A phenylalanine in a short loop, flanked by valine and glycine, marked this site on a secretion system C-terminal sorting domain-containing protein. Neighbouring strands added further hydrophobic and positively charged side chains.

Target sequence, possibly one domain of the protein: MKHLYLILLFFISTMAFSQQKTSAGEIEGLSVYPNPVTNGKVFIKTKDNSPKKIMIFDVFGGSLLETTILGSELNLGNLDAGVYMIRIFEKDKVATRKLIVK

Starting minibinder, 82 residues: DLKALDAIVRDTSGYIIVNSEDDDISERVFDVYMEIKSIVDEAFAESPEGTLTEEQLAALKTLLGQLNVIIEEFEEELAANQ

Folding the sequences together gives this model.
């Protein structure tokens, strides 16, 4: 495992390293809490407070949940304890957050 | 081999997501991995051999460079934590 991504690092190390993504296109005021979540409920707040499409993935990119919320409350249902990635789509913007379920 | 590359990237990104204490690293590596996965999935949907177009190859090379930067950041995190 460690040797594999060291090989990847070496193989492409001749490419430009100074790639900075601007924060343009990020969802302003985004807050996802609580994290870790313990009671199957998470709140997703944004400055715009617009309808949000939510996608939850396992760490390997497998889609586990897709829903649209009109407010801030998201019910996780029966997700097992673990590490997940959540994508939040609001208007033309997208953000990714790490979510820990306990 | 495009399947082998996809598997290496998937396993590497998953490892970083689980083990990094820096959520920015985890979020960025996931985003880069998902774009790589999309290119790989598209290539196999268009060709059983997974032949990349010139545009797909150029995009993949850029994404691998971005992945390399994130891997370096994760390795620095590990070194700092010892």

All structures and binding outcomes here came from computation, and none was measured.

The binder's first two helices met the loop bearing target F60 and the strands carrying target F57, M85, R87 and T96 to K98. Its first and third helices also touched the target's N-terminal segment. Each variant was built on and compared with the reference, the best design up to that point, initially the starting minibinder. Residues belong to the binder unless assigned to the target.

## Variant 1: R10M, F30I

With R10M and F30I, predicted affinity decreased sharply. R10, in helix 1, had rested against target F60, while F30, in helix 2, had lain across target F57, G61, M85 and T96. The variant could not be placed reliably on the target. Isoleucine may have covered that patch less well than a flat ring, but either edit could have been responsible.

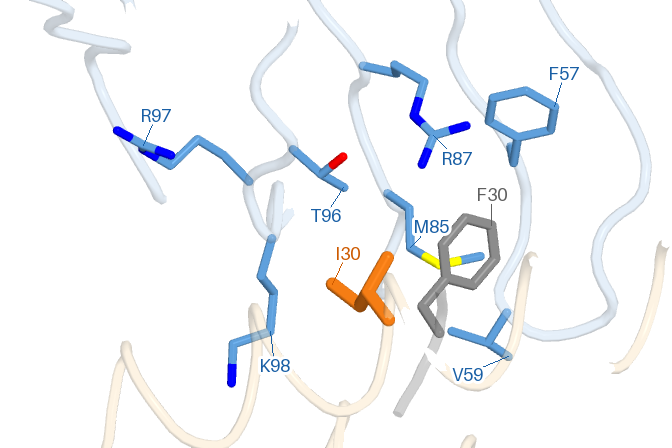
F30I near target F57, M85 and T96, with the old side chain in gray, the new one in orange and target residues in blue. Only one of the repeated predictions is pictured each time, with dashes for its possible hydrogen bonds; the text counts only contacts that most of the models share.

## Variant 2: R10W, D11N, D23E

Together, R10W, D11N and D23E were predicted to be very harmful, and no dependable complex emerged. D11 had only grazed target F60, and D23 target K98. Replacing R10 disturbed the firmest of these contacts, perhaps because rigid tryptophan could not follow the ring of target F60 as a flexible arginine did.

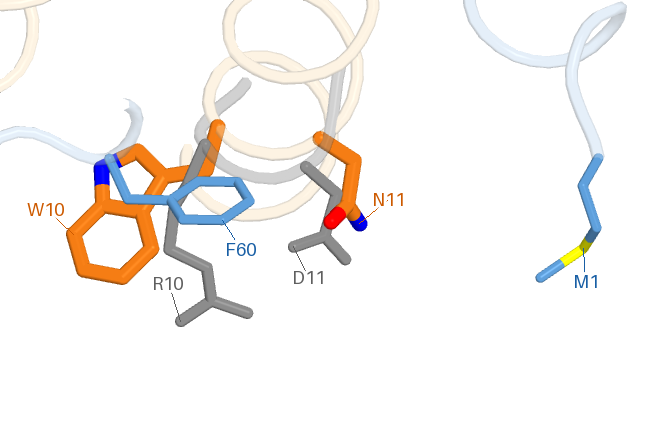
R10W and D11N beside target M1 and F60.

## Variant 3: D23N, D31E, G65A

The variant carrying D23N, D31E and G65A underperformed in silico. In helix 2, E31 preserved aspartate's salt bridge to target R87 and its hydrogen bond and packing with target T96. Positions 23 and 65 remained marginal, and E35 gained a salt bridge to target K21. These contacts did not explain the decline.

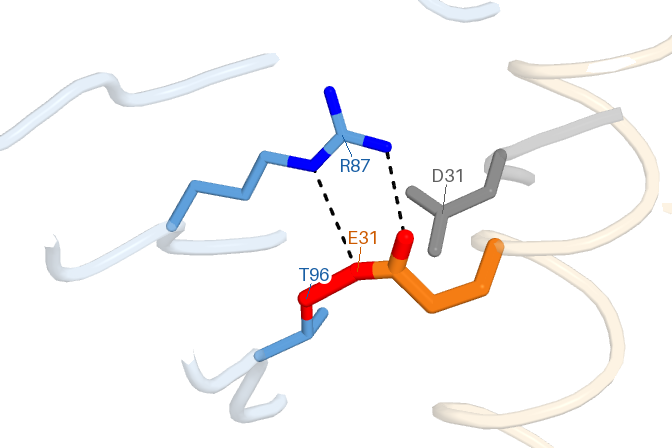
D31E with target R87 and T96.

## Variant 4: I17F, L67F

Computed binding went down steeply with I17F and L67F. I17, in helix 1, had fitted against target V59 and M85 while its backbone hydrogen-bonded to target K98; L67 had merely brushed target L8. The new binding mode was unresolved, but a ring at 17 plausibly crowded a place where the two chains came close.

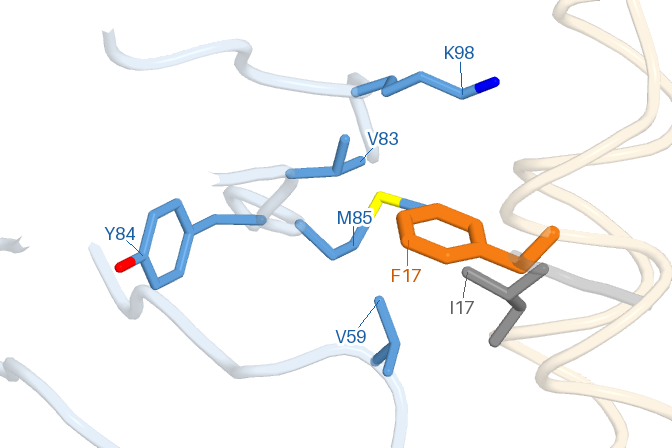
I17F among target V59, M85 and K98.

## Variant 5: S20Y, E27Y

S20Y and E27Y brought a large decrease in predicted affinity. S20, in a loop, had made a backbone hydrogen bond to target K98. E27, in helix 2, had lain along target T96 and R97, forming a salt bridge with the arginine. The tyrosines added bulk and removed that charge pairing, either of which might explain why no credible placement was found.

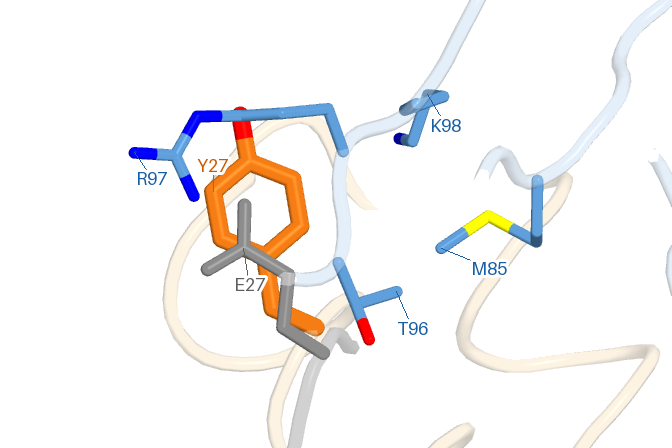
E27Y near target T96, R97 and K98.

## Variant 6: E27D, D31K

Combining E27D with D31K was predicted to be severely harmful, leaving the complex uncertain. The original acids had paired with target R97 and R87, respectively. Aspartate kept the charge at 27 but shortened its reach, while lysine at 31 reversed the charge and would probably have been repelled by target R87.

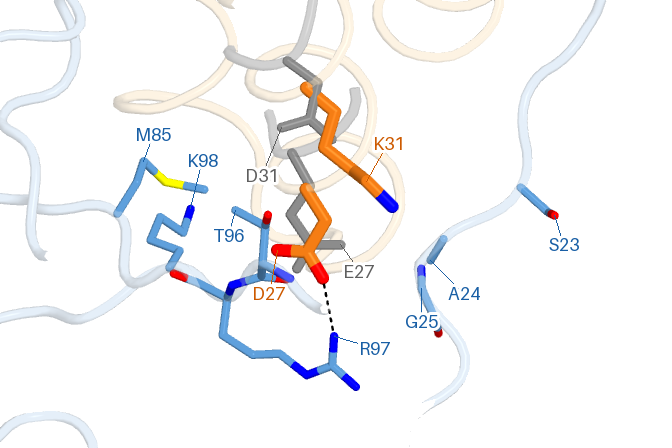
E27D and D31K near target T96, R97 and K98.

## Variant 7: F30G, L64F

With F30G and L64F, the design underperformed badly in silico and had no trustworthy binding mode. Glycine removed the ring that had covered target F57 and M85, and it also tends to weaken helices. That seemed the likelier cause, although L64, which had touched target I12 from helix 3, was enlarged simultaneously.

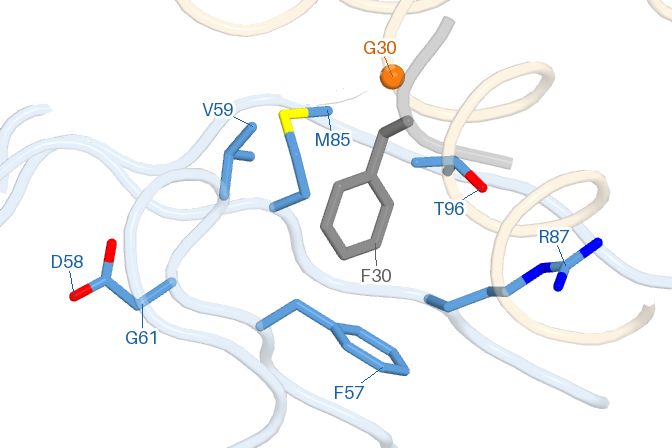
F30G facing target F57, G61, M85 and T96.

## Variant 8: E27L, I71F

E27L and I71F lowered computed binding. L27 kept contact with target T96 and R97 and reached target M85, but could form no salt bridge. In helix 3, the ring at 71 met target L8, whereas isoleucine had met target Y5. The binder shifted, separating F30 from target G61 and loosening D31 against target T96.

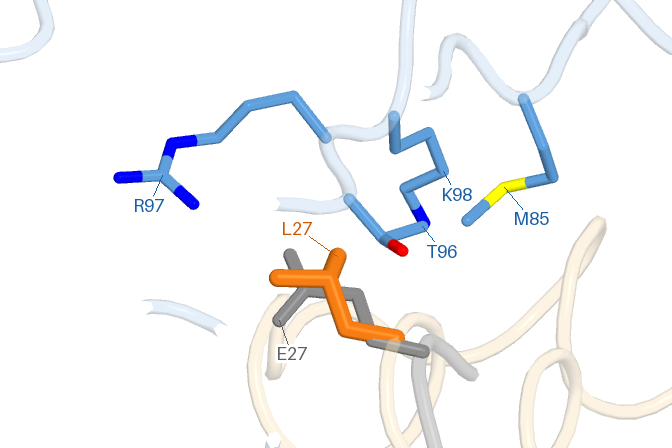
E27L with target M85, T96 and R97.

## Variant 9: E27L, E75Y

When E27L was paired with E75Y, predicted affinity decreased. Y75 added target M1 to its existing contact with target Y5, and other residues picked up target I7 and F11. However, the salt bridge at 27 vanished, the binder moved, and F30 and D31 lost the same packing as in variant 8. The repetition implicated the shared E27L edit.

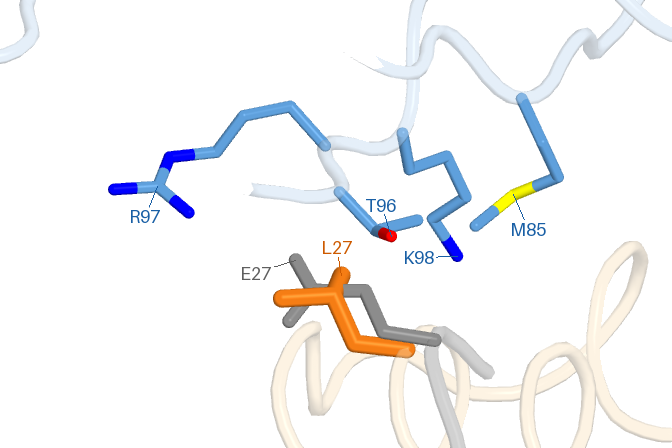
E27L alongside target T96, R97 and K98.

## Variant 10: G14A, S47T

The variant with G14A and S47T outperformed the reference in silico. G14, in helix 1, had scarcely reached target V59 and F60, whereas alanine settled against both. Its methyl group probably filled a small gap and steadied the helix, although F30 lost contact with target T96. Loop position 47 had no lasting target contact before or after. Both edits were carried into the new reference.

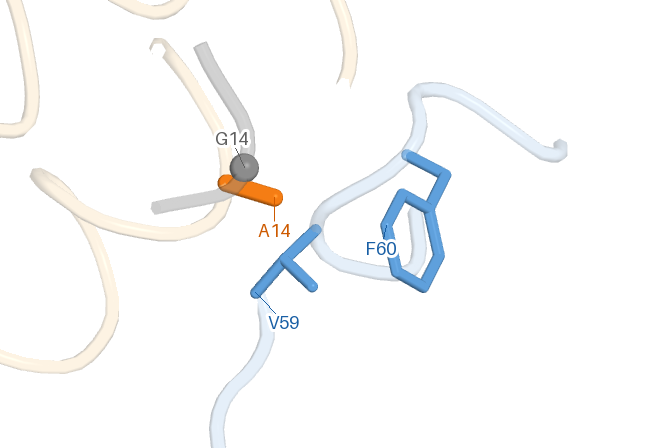
G14A beside target V59 and F60.

## Variant 11: R10I, I17L

R10I and I17L sent computed binding far down. I10 still touched target F60, and L17 retained target V59, M85 and the backbone bond to target K98. Elsewhere, V18 left target V59, D31 stopped packing against target T96, and D23 lost a salt bridge that it made to target K98 in the reference. Altered side-chain shape may have unsettled the wider fit.

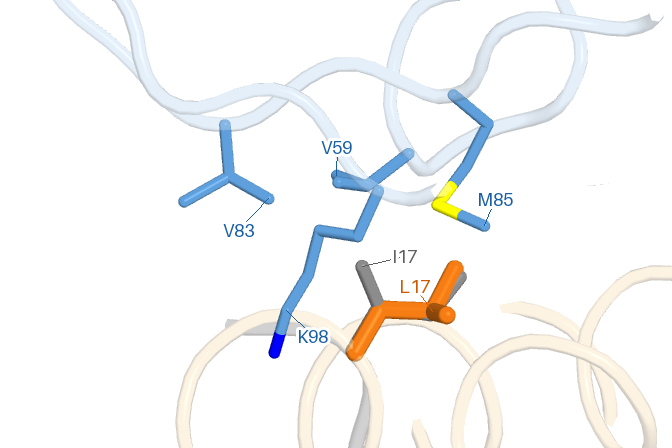
I17L among target V59, V83, M85 and K98.

## Variant 12: I17F, F30V, V69N

Predicted affinity decreased greatly with I17F, F30V and V69N, and the binder's position became indeterminate. V69 had been peripheral, just skimming target F17. The other edits enlarged one residue that had touched target M85 and shrank another. If these changes in volume compensated at all, it was evidently not enough.

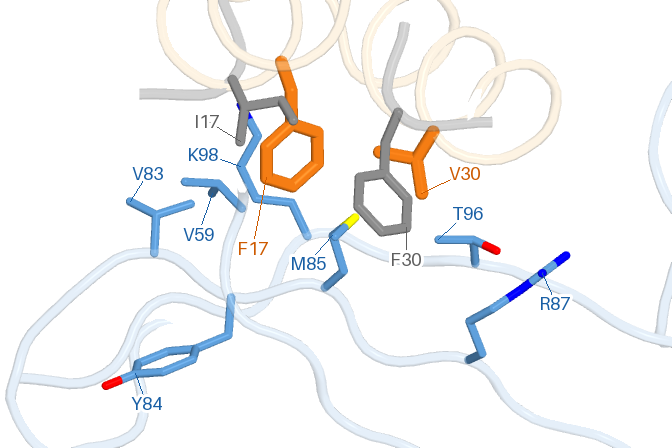
I17F and F30V near target V59, M85 and R87.

## Variant 13: D6Y, I17V, L57R

D6Y, I17V and L57R were jointly predicted to be helpful. V17 kept isoleucine's contacts with target V59 and M85 and its backbone bond to target K98, while positions 6 and 57 made no persistent target contact. The binder shifted, giving up D23's salt bridge and N68's contact with target L9. Valine, smaller but still beta-branched, may have seated more comfortably, though its contribution was not isolated. This variant became the reference.

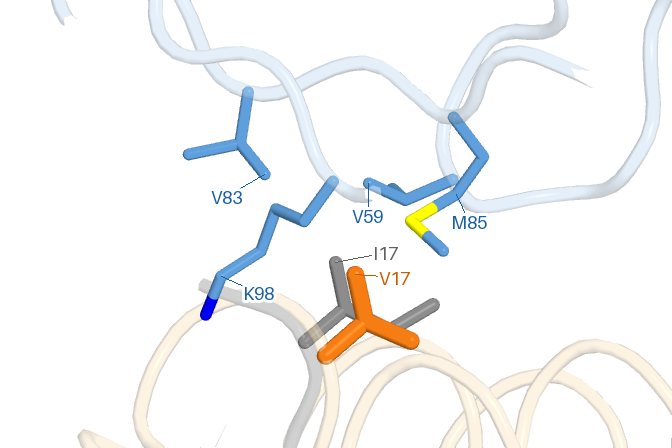
I17V with target V59, M85 and K98.

## Variant 14: K3A, E21Q

K3A and E21Q left computed binding essentially unchanged. Neither position, in helix 1 and the following loop respectively, engaged the target consistently before or after, so their charges appeared dispensable. The reference was retained.

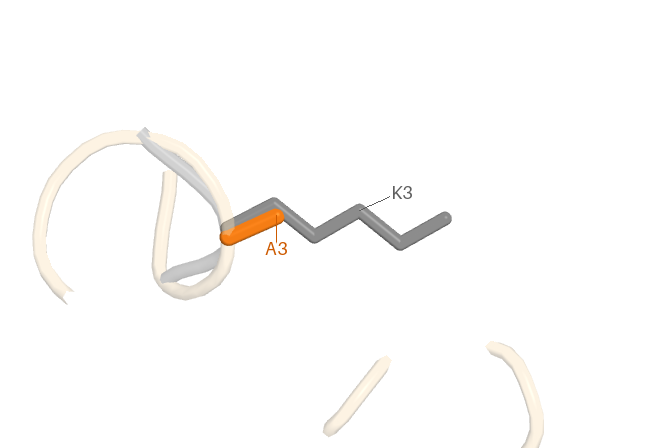
K3A, with the old binder superimposed on the new pose and no target residue near enough to draw.

## Variant 15: F30M, L60Q, E72Q

The combination of F30M, L60Q and E72Q underperformed by a wide margin in silico. M30 kept target M85 but abandoned target F57 and G61 for target T96, R97 and K98. As the binder shifted, V17 lost its hydrophobic contacts and S26 its packing against target K98. Q60 stayed clear and Q72 only brushed target F10. New contacts elsewhere, including K37 with target G61, apparently could not compensate.

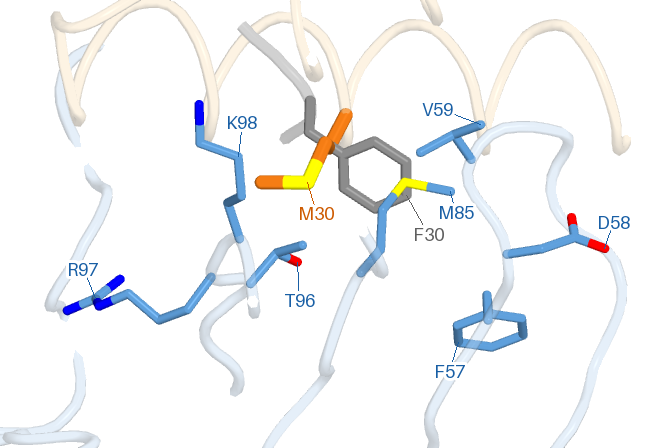
F30M amid target F57, M85, T96, R97 and K98.

## Variant 16: D1G, E55Q, L67W

With D1G, E55Q and L67W, predicted affinity increased. None of these positions, at the N-terminus and in helix 3, held a stable target contact before or after, so the contacts offered no explanation. An effect on the binder's own packing or charge was possible. All three edits passed into the reference.

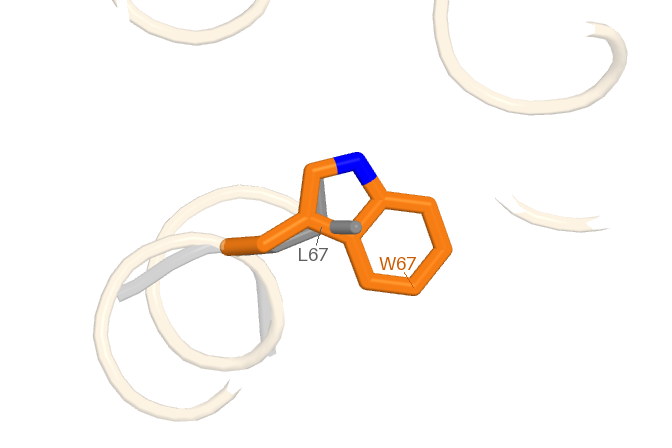
L67W, with the old binder overlaid on the new pose and no target residue within drawing range.

## Variant 17: S13T, E21Q, G65P

S13T, E21Q and G65P were predicted to be harmless, though without benefit. Positions 13 and 21 stayed out of steady contact, while P65 gained a contact with target M15. Proline usually strains a helix, which may have offset that gain, or the contact may have mattered little. The edits were not kept.

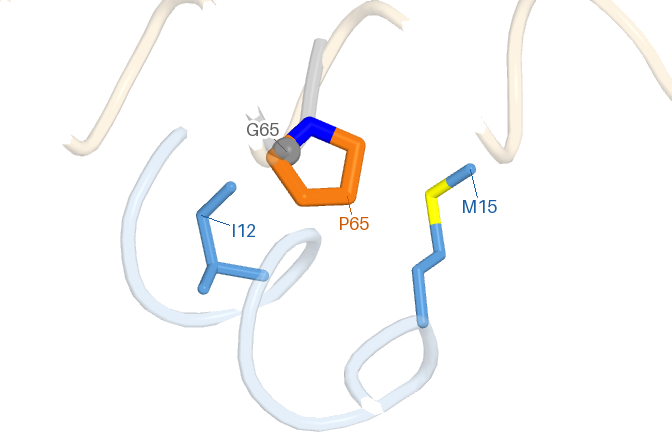
G65P near target I12 and M15, with the old binder superimposed on the new pose.

## Variant 18: R10A, A14I, E27K

Computed binding went down markedly with R10A, A14I and E27K. A10 no longer reached target F60. I14 touched target V59 and F60 as alanine had, but its bulk may have contributed to the binder's displacement. K27 kept target T96 while bringing a positive charge close to target R97, where glutamate had been complementary. Each change was a plausible liability.

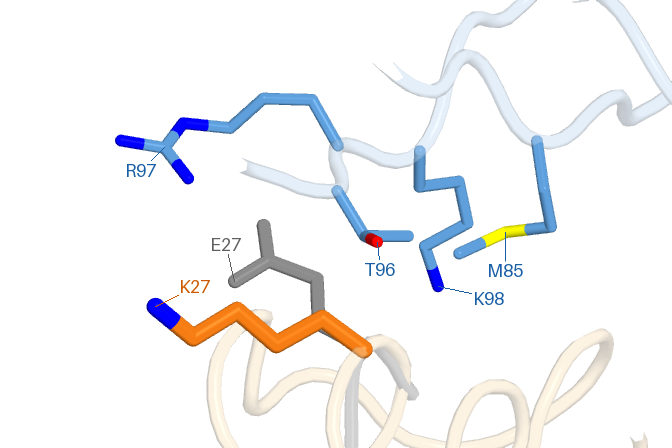
E27K beside target T96 and R97.

## Variant 19: E27Q, F30M

E27Q and F30M were predicted to be strongly harmful. Q27 hydrogen-bonded to target R97 but lost target T96. M30 again left target F57 and G61, the binder shifted, V17 separated from target V59 and M85, and S26 lost its hydrogen bond to target K98. The resemblance to variant 15 suggested that the ring at 30 held the interface in register.

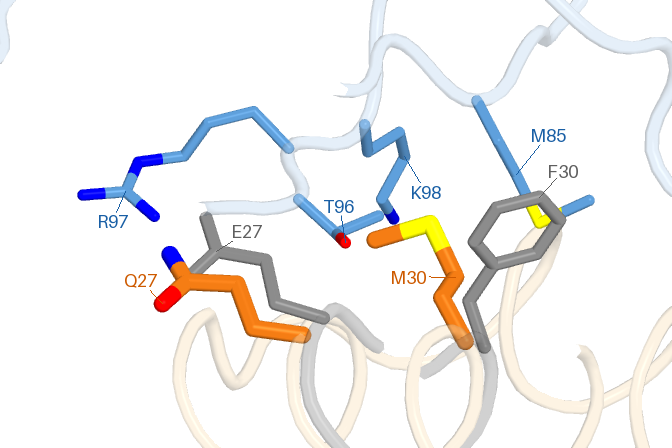
F30M and E27Q near target M85, T96, R97 and K98, with the old binder overlaid on the new pose.

## What the target asked of a binder

Variant 16 was the best design, far outperforming the start in silico with a confidently modelled interface. It carried D1G, D6Y, G14A, I17V, S47T, E55Q, L57R and L67W.

Final sequence: GLKALYAIVRDTSAYIVVNSEDDDISERVFDVYMEIKSIVDEAFAETPEGTLTEQQRAALKTLLGQWNVIIEEFEEELAANQ

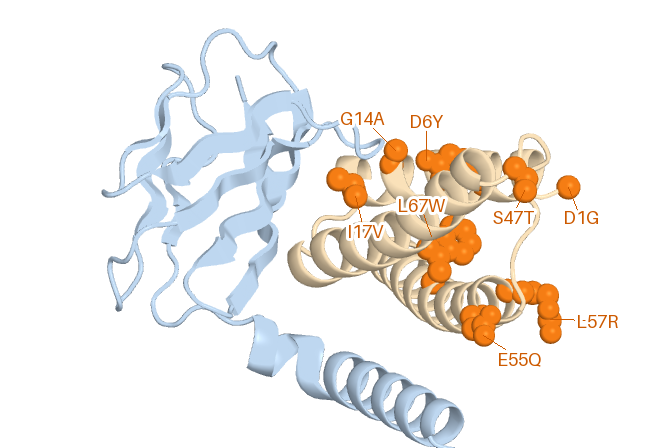
The final complex, with the target in pale blue, the binder in pale orange and side chains differing from the start as orange spheres.

The predictions favored a closely fitted hydrophobic centre: aromatic F30 against target F57, G61 and M85, small A14 against target V59 and F60, and beta-branched V17 against target V59 and M85. R10 and Y33 flanked target F60, with Y33 hydrogen-bonding to its backbone, and M34 covered target F57, G61 and R87.

Around this centre they favored acids facing the target's arginines, D31 paired with target R87 and E27 alongside target R97. Target K98 took hydrogen bonds from S26 and the backbones of V17 and S20. Helix 3 ended with only Q66 bonded to target S18, and extra contacts with the target's N-terminal segment brought no evident benefit.

Because edits always came in groups, individual preferences remained inferences. The predictions nevertheless favored leaving R10, E27, F30 and D31 intact, and avoiding bulk at 14, leucine or phenylalanine at 17, and positive charge at 27 or 31.